The target is a pyridoxamine 5'-phosphate oxidase family protein from Desulfovibrionaceae.

Target sequence: MNERMRALADDKDICALATLSPSGPHQSLMAYVRDPETDSFILFTEEQTTKWANIERNPNLCLLIDSREEDLPERRDRARALTIKARHETPTEAETIRLRQLFLLRHPHMEAFLDRPGARMIRAVPRSYLLLTGLEQAEYEEV

Starting minibinder: SKKAIEDAIEILKEIIEKNNGDETLIELLKQLENVEELVDKDDEKAEAASQKFQADLLAYSRKTGNKDVIVIFSFF

In silico complex, binder last:
């Protein structure tokens, strides 16, 4: 992941998450954090959701991180969108402990949620990145 | 799915209390209660209502800087 991709990923805290269902794609907004050790993206979901059922059936995901909330008329040529194709990989117990602490540093307000019995960690391991800047600039990277 | 929405409703009620009965959050609660009513009765209408609720919730969070509401997305 290049410096421009990393800058956007670390600046934002909410992404769109796409998962695969038998009836079509599912999309939701999710709080996230990037793990700087592995470039994995960490999210937490309630287990009784469409997204979790989809991930258990098919671990392929897509994340979209964008700068739309910063869009001003004079900044349209600087609009950025980062698409991350990824796969969920179940964390180990040691990874869960470390990544939970990492997530809470970014999202301290979600501690009570993470303690719920139904909370599930999504560990999204990137397969490719596409950064679009403005209308005509594209940067692509496979992992 | 209906159980997850019920839990989200309870959390949103707690957030409303923490924010002194914020009227925008109360309107969002009405939207979320409508989603709950539609789940298992008309799933297409439930999905449409859910998408509108999530968009309005994000707009509220961005406008006010309230980060407590972000957890609600984890229930969808």
């Amino acid at each position: 992941m290049n410096e421009r991709m990393r800058a956007l990923a670390d600046d934002k805290d909410i992404c769109a998450l796409a998962t695969l269902s038998p009836s079509g794609p599912h999309q939701s907004l999710m709080a996230y954090v990037r793990d700087p050790e592995t470039d994995s993206f960490i999210l937490f979901t309630e287990e009784q959701t469409t997204k979790w059922a989809n991930i258990e059936r098919n671990p392929n995901l897509c994340l979209l991180i964008d700068s739309r909330e910063e869009d001003l008329p004079e900044r349209r040529d600087r609009a950025r969108a980062l698409t991350i194709k990824a796969r969920h990989e179940t964390p180990t117990e040691a990874e869960t402990i470390r990544l939970r602490q990492l997530f809470l540093l970014r999202h301290p307000h979600m501690e009570a949620f993470l303690d719920r019995p139904g909370a599930r960690m999504i560990r999204a391991v990137p397969r490719s990145y596409l950064l679009l800047t403005g209308l005509e600039q594209a940067e692509y990277e496979e992992v | 799915s209906k159980k997850a929405i019920e839990d989200a409703i309870e959390i949103l009620k707690e957030i409303i209390e923490k924010n002194n009965g914020d009227e925008t959050l109360i309107e969002l609660l009405k939207q979320l209660e409508n989603v709950e009513e539609l789940v298992d009765k008309d799933d297409e209408k439930a999905e449409a209502a859910s998408q509108k609720f999530q968009a309005d919730l994000l707009a509220y969070s961005r406008k006010t800087g309230n980060k407590d509401v972000i957890v609600i997305f984890s229930f969808f």

Every structure and outcome here was computed, and none rests on a binding measurement.

We begin with S74Y, in the binder's fourth helix. Grafting it onto the starting design, our first reference, greatly loosened the predicted grip on the target. Ser74 had rested against the target's Phe113 and hydrogen-bonded with the backbone of the strand running through Phe44, Thr45 and Glu46. With tyrosine, the binder could not be placed reliably. A residue so close to the target's main chain probably had no room for a ring.

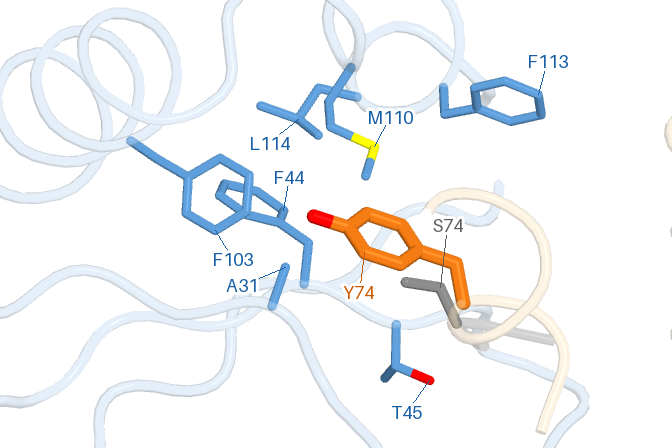
S74Y among target residues including Phe44, Thr45, Met110 and Phe113, with the old side chain gray, the new one orange and the target's residues blue. In every panel, a dashed line is a polar contact in that particular model; a bond that most other predictions lack is treated as absent in the text.

Round two moved next door, to F75L. For this variant, the interface was predicted to bind worse. Phe75 had lain against the target's Glu46, Phe113 and Arg116, whereas leucine left the complex without a dependable arrangement. Leucine is hydrophobic too, so the broad, flat face of the ring may have been what mattered.

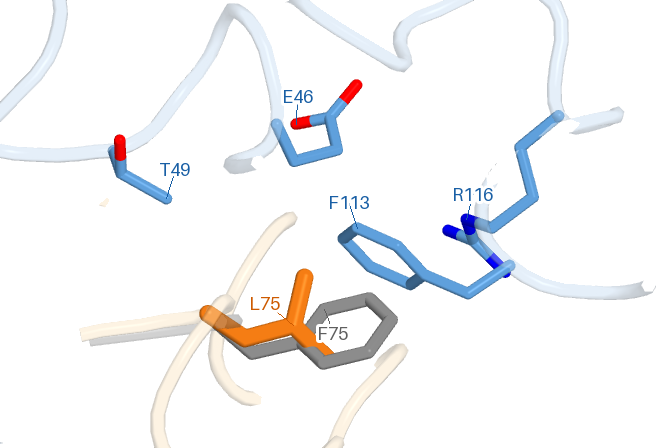
F75L beside the target's Glu46, Thr49, Phe113 and Arg116.

In round three, S74I was judged likely to be detrimental to binding. Isoleucine kept the main-chain bonds to the target's Thr45 and Glu46 and pressed against both, as well as Met110, while the binder's Phe76 gained a backbone bond to Lys51. But the bond to Phe44 and the contact with Phe113 disappeared. Like tyrosine, the branched side chain was probably too bulky.

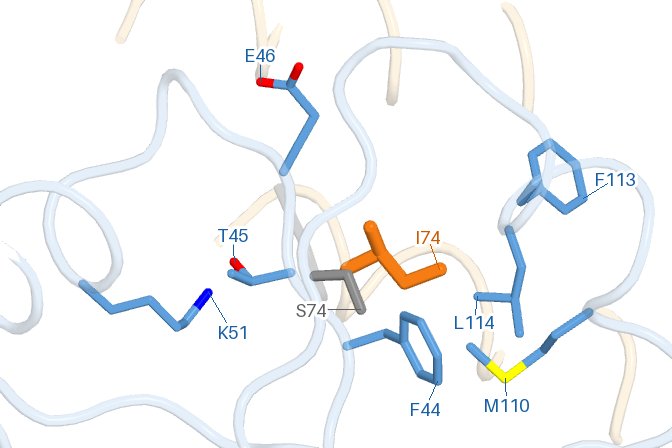
S74I with the target's Phe44, Thr45, Glu46, Met110 and Phe113.

Round four grafted F73V onto the reference and loosened its modelled grip. Phe73, also in the fourth helix, had leaned on the target's Leu29 and bonded to Lys51 through its backbone. The valine variant yielded no trustworthy placement. Valine is shorter and sits less comfortably in helices, and either could have contributed.

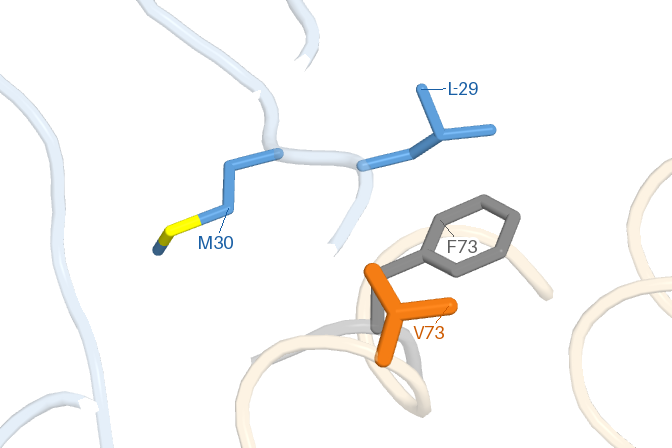
F73V next to the target's Leu29 and Met30.

Round five tried F76Y at the binder's C-terminus, and the interface was expected to bind worse. Phe76 had only grazed the target's His26, Thr49, Thr50 and Lys51. Tyrosine added a backbone hydrogen bond to Lys51, so the contacts did not explain the decline.

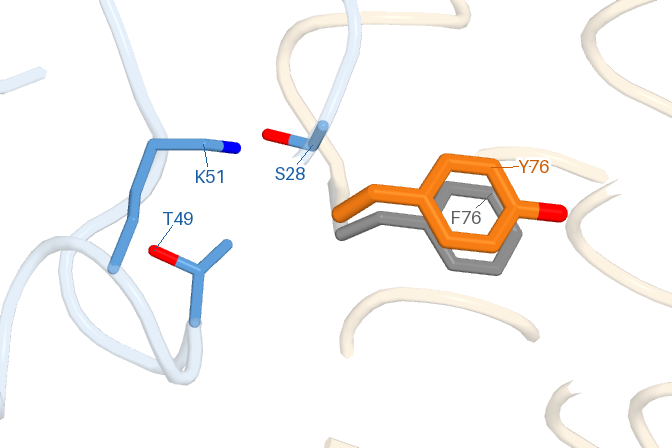
F76Y near the target's Ser28, Thr49 and Lys51.

Round six combined K3M and S61Y, a pair predicted to be beneficial for binding. Position 3, in the first helix, merely brushed the target's Gln48 before and after. In the third helix, Ser61 had made no lasting contact, but Tyr61 reached the target's Asp13 and Ile14, nestling against both and hydrogen-bonding to the aspartate. The binder's Leu58 also met Ile14. A ring tipped with a hydroxyl plausibly suits such a mixed polar and oily patch, although neither mutation was tested alone. Both were carried into the new reference.

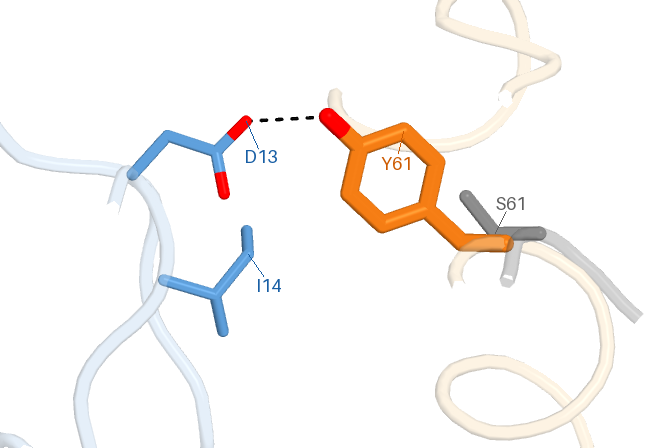
S61Y with the target's Asp13 and Ile14.

In round seven, adding L58F to that reference weakened its computed hold. Both side chains at this third-helix position touched the target's Ile14 and Leu29. Elsewhere, the binder's Asp7 gained contact with Arg116, and its Ile70 with Ala31. However, the binder's Tyr61 stopped resting on the target's Asp13, and its Lys67 came near the similarly charged Arg106. The larger ring may have nudged its neighbours out of place.

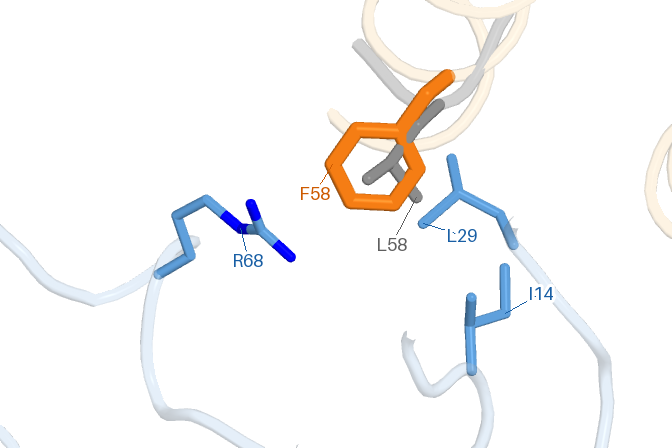
L58F among the target's Ile14, Leu29 and Arg68.

Round eight paired S1D with F73Y, and this variant was predicted to bind worse. Ser1, at the binder's N-terminus, had hydrogen-bonded to the backbone of the target's Gln48; aspartate still touched that residue but without the bonds. Tyr73 covered the target's Ile14 and Leu29 as phenylalanine had, while the binder's Leu58 lost Ile14 and its Ile70 gained Ala31. The cost could have come from the missing bonds, from a hydroxyl in oily surroundings, or from both.

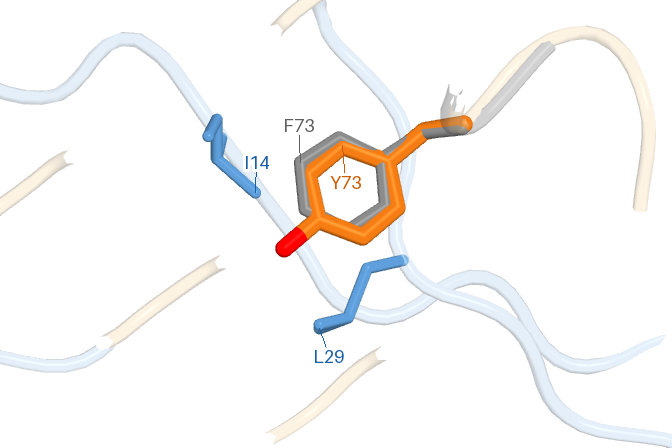
F73Y against the target's Ile14 and Leu29.

In round nine, Y61H and F75E together were expected to be detrimental. Histidine kept the hydrogen bond to the target's Asp13 but no longer reached Ile14. Glu75 traded the ring's packing for a salt bridge with the target's Arg116, while sitting close to the negative Glu46. The binder's Asp7 lost its own bridge to Arg116, its Ser1 lost a bond to Gln48, and its Lys67 left His109. New polar links from the binder's Arg62 to the target's Ile14 and Asp66 apparently did not compensate, though the blame could not be divided between the mutations.

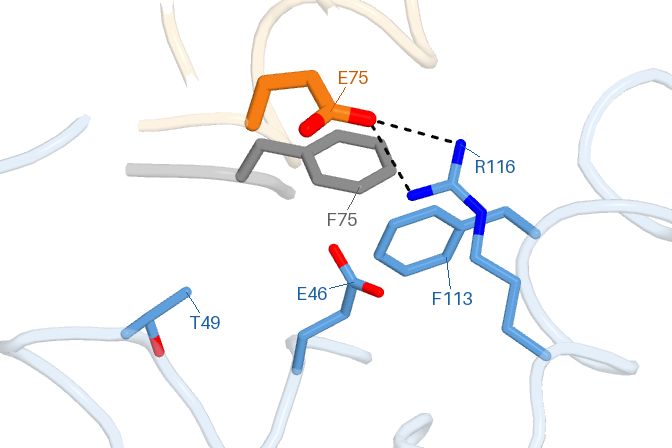
F75E beside the target's Glu46, Thr49, Phe113 and Arg116.

Round ten put E47N into the third helix and left the predicted grip about the same. The binder's Glu47 had hardly reached the target's His26, and asparagine found no steady partner. Charge seemed to matter little this far out, and the reference stayed as it was.

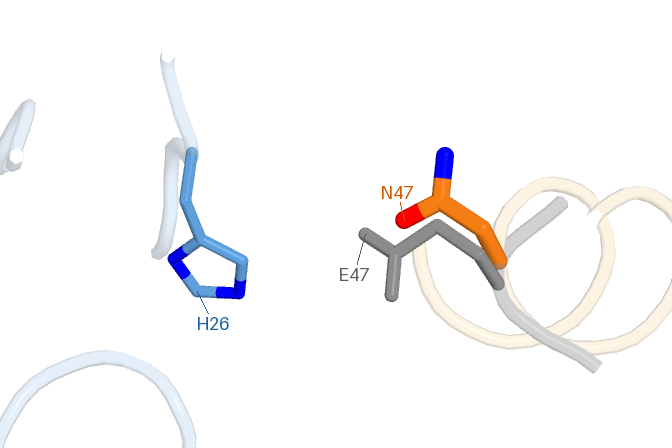
E47N near the target's His26.

Round eleven brought V71Y with F75T, both in the fourth helix, and the modelled interface bound far worse. Tyr71 touched the target's Met110 and Phe113, just as valine had. Thr75 kept Phe113 but gave up Glu46 and Arg116. The binder's Ser74 also lost its bonds to the target's Phe44 and Glu46, and its Lys67 came off His109. Crowding at 71 or a gap at 75 might have unseated the helix; this round could not separate them.

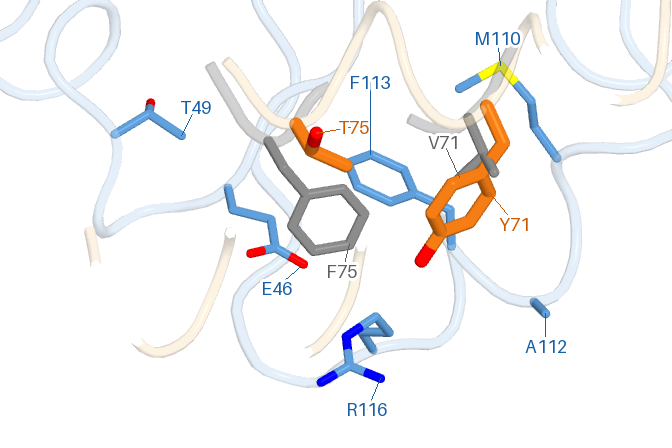
V71Y and F75T with the target's Glu46, Met110, Phe113 and Arg116.

In round twelve, S74A was predicted to benefit binding. Alanine gave up serine's bond to the backbone of the target's Phe44, yet kept the main-chain bonds to Thr45 and Glu46 and the contact with Phe113, and added a backbone bond to Lys51. Taken with tyrosine and isoleucine, this suggested that smallness mattered more here than a hydroxyl. Alanine also favors helices and is easier to bury. It joined the reference.

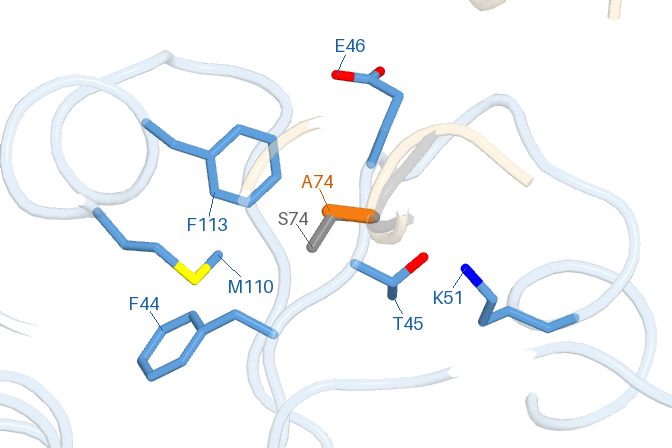
S74A among the target's Phe44, Thr45, Glu46, Lys51 and Phe113.

Round thirteen grafted on R62W and F75V, greatly loosening the computed grip. Arg62, in the third helix, had formed salt bridges with the target's Asp13 and Glu69 and touched Ile14. Tryptophan lay against Arg68 and Glu69 but had no charge to offer. Val75 retained only the target's Phe113. The binder's Ala74 lost its bond to Glu46 and its Ala4 left Gln48, although its Phe76 gained a backbone bond to Lys51. Either mutation could have done the damage.

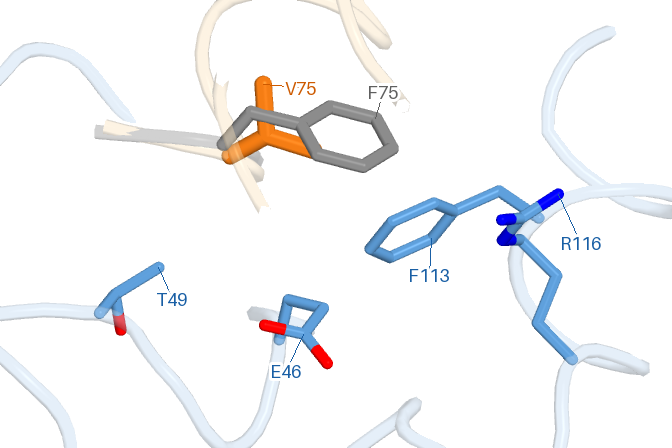
F75V beside the target's Glu46, Thr49, Phe113 and Arg116.

Round fourteen tested F75G alone, and the interface was expected to bind far worse. Glycine abandoned the target's Glu46, Phe113 and Arg116 and scarcely reached Thr49. The binder's Ala4 lost Gln48, while its Lys67 gained a salt bridge to Asp13 and its Ile70 met Ala31. As with leucine, the simplest reading was that the ring anchored the helix, and glycine's flexibility may have deepened the loss.

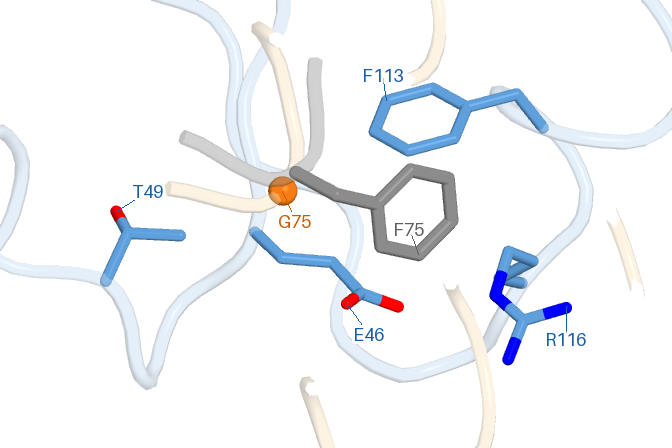
F75G with the target's Glu46, Thr49, Phe113 and Arg116.

In round fifteen, F76L was judged likely to help binding. Like phenylalanine, leucine only skimmed the target's His26, Thr49 and Lys51. The difference appeared in the binder's third helix, where Gln54 now settled against the target's Ser28 and Leu29. A smaller terminal residue may have allowed a closer fit, which would also agree with the result for the larger tyrosine. Leu76 was carried forward.

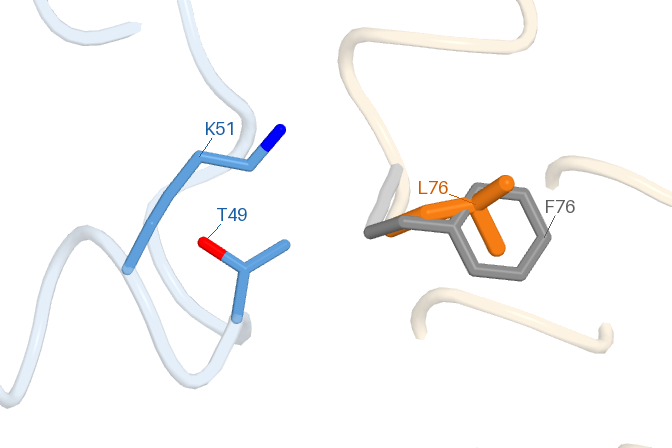
F76L near the target's Thr49 and Lys51.

Round sixteen added A55Q to this reference and left its modelled hold essentially unchanged. Alanine and glutamine alike made only glancing contact with the target's Leu29, so this third-helix position seemed to have room to spare. The mutation was not kept.

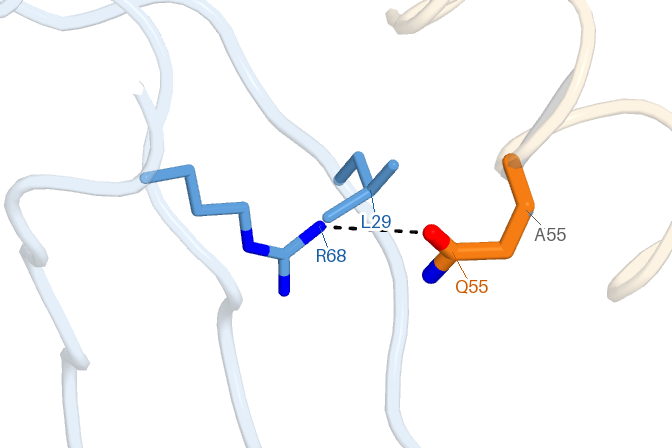
A55Q with the target's Leu29 and Arg68.

Round seventeen tried A55R, and the interface was predicted to bind much as before. Arginine also just brushed the target's Leu29 and formed no salt bridge, probably because it pointed toward solvent. Alanine stayed.

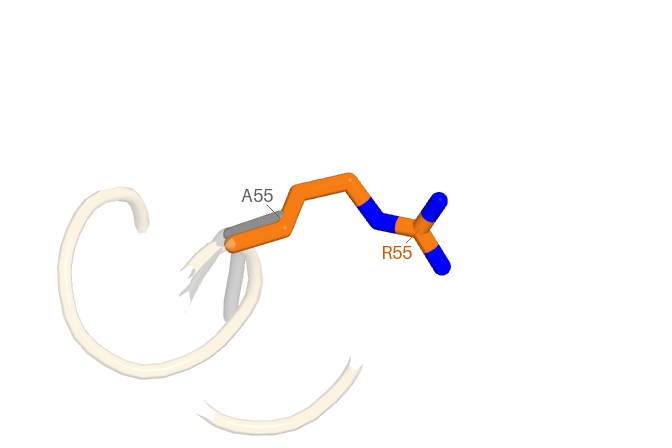
A close-up of A55R, with no target residue near enough to be drawn.

The best design overall was therefore the one from round fifteen, carrying K3M, S61Y, S74A and F76L. It was predicted to bind far better than the start, with a confidently modelled interface.

Final sequence: SKMAIEDAIEILKEIIEKNNGDETLIELLKQLENVEELVDKDDEKAEAASQKFQADLLAYYRKTGNKDVIVIFAFL

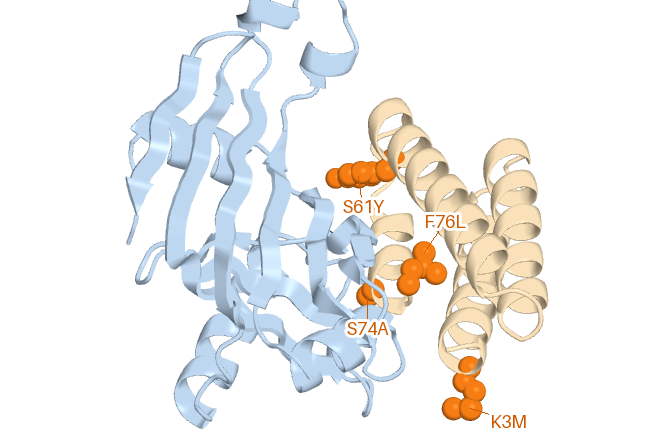
The whole final complex, with the target pale blue, the binder pale orange and the side chains that differ from the start as orange spheres.

So what did this target want? Above all, the predictions favored a closely fitted fourth helix. That meant a small residue at binder position 74, best of all alanine, with its backbone bonded to the target's Thr45 and Glu46. It meant phenylalanine at 75, spanning the target's Glu46, Phe113 and Arg116, and phenylalanine at 73 over Ile14 and Leu29. The binder's Val71 completed this face against the target's Met110 and Phe113.

In the third helix, the predictions favored leucine over phenylalanine at 58. They also supported tyrosine at 61, against the target's Asp13 and Ile14, though it was only ever changed alongside another residue. The same caution applied to the binder's Arg62, paired with Asp13, and its Ser1, bonded to Gln48. At the tail, position 76 did best with leucine, while 47 and 55 tolerated the substitutions tried.

The things to avoid, by these predictions, were bulk at 74, a ring at 76, and shrinking the rings at 73 or 75. Nor was an extra hydrogen bond or salt bridge enough in itself, since several variants gained one and were still expected to bind worse.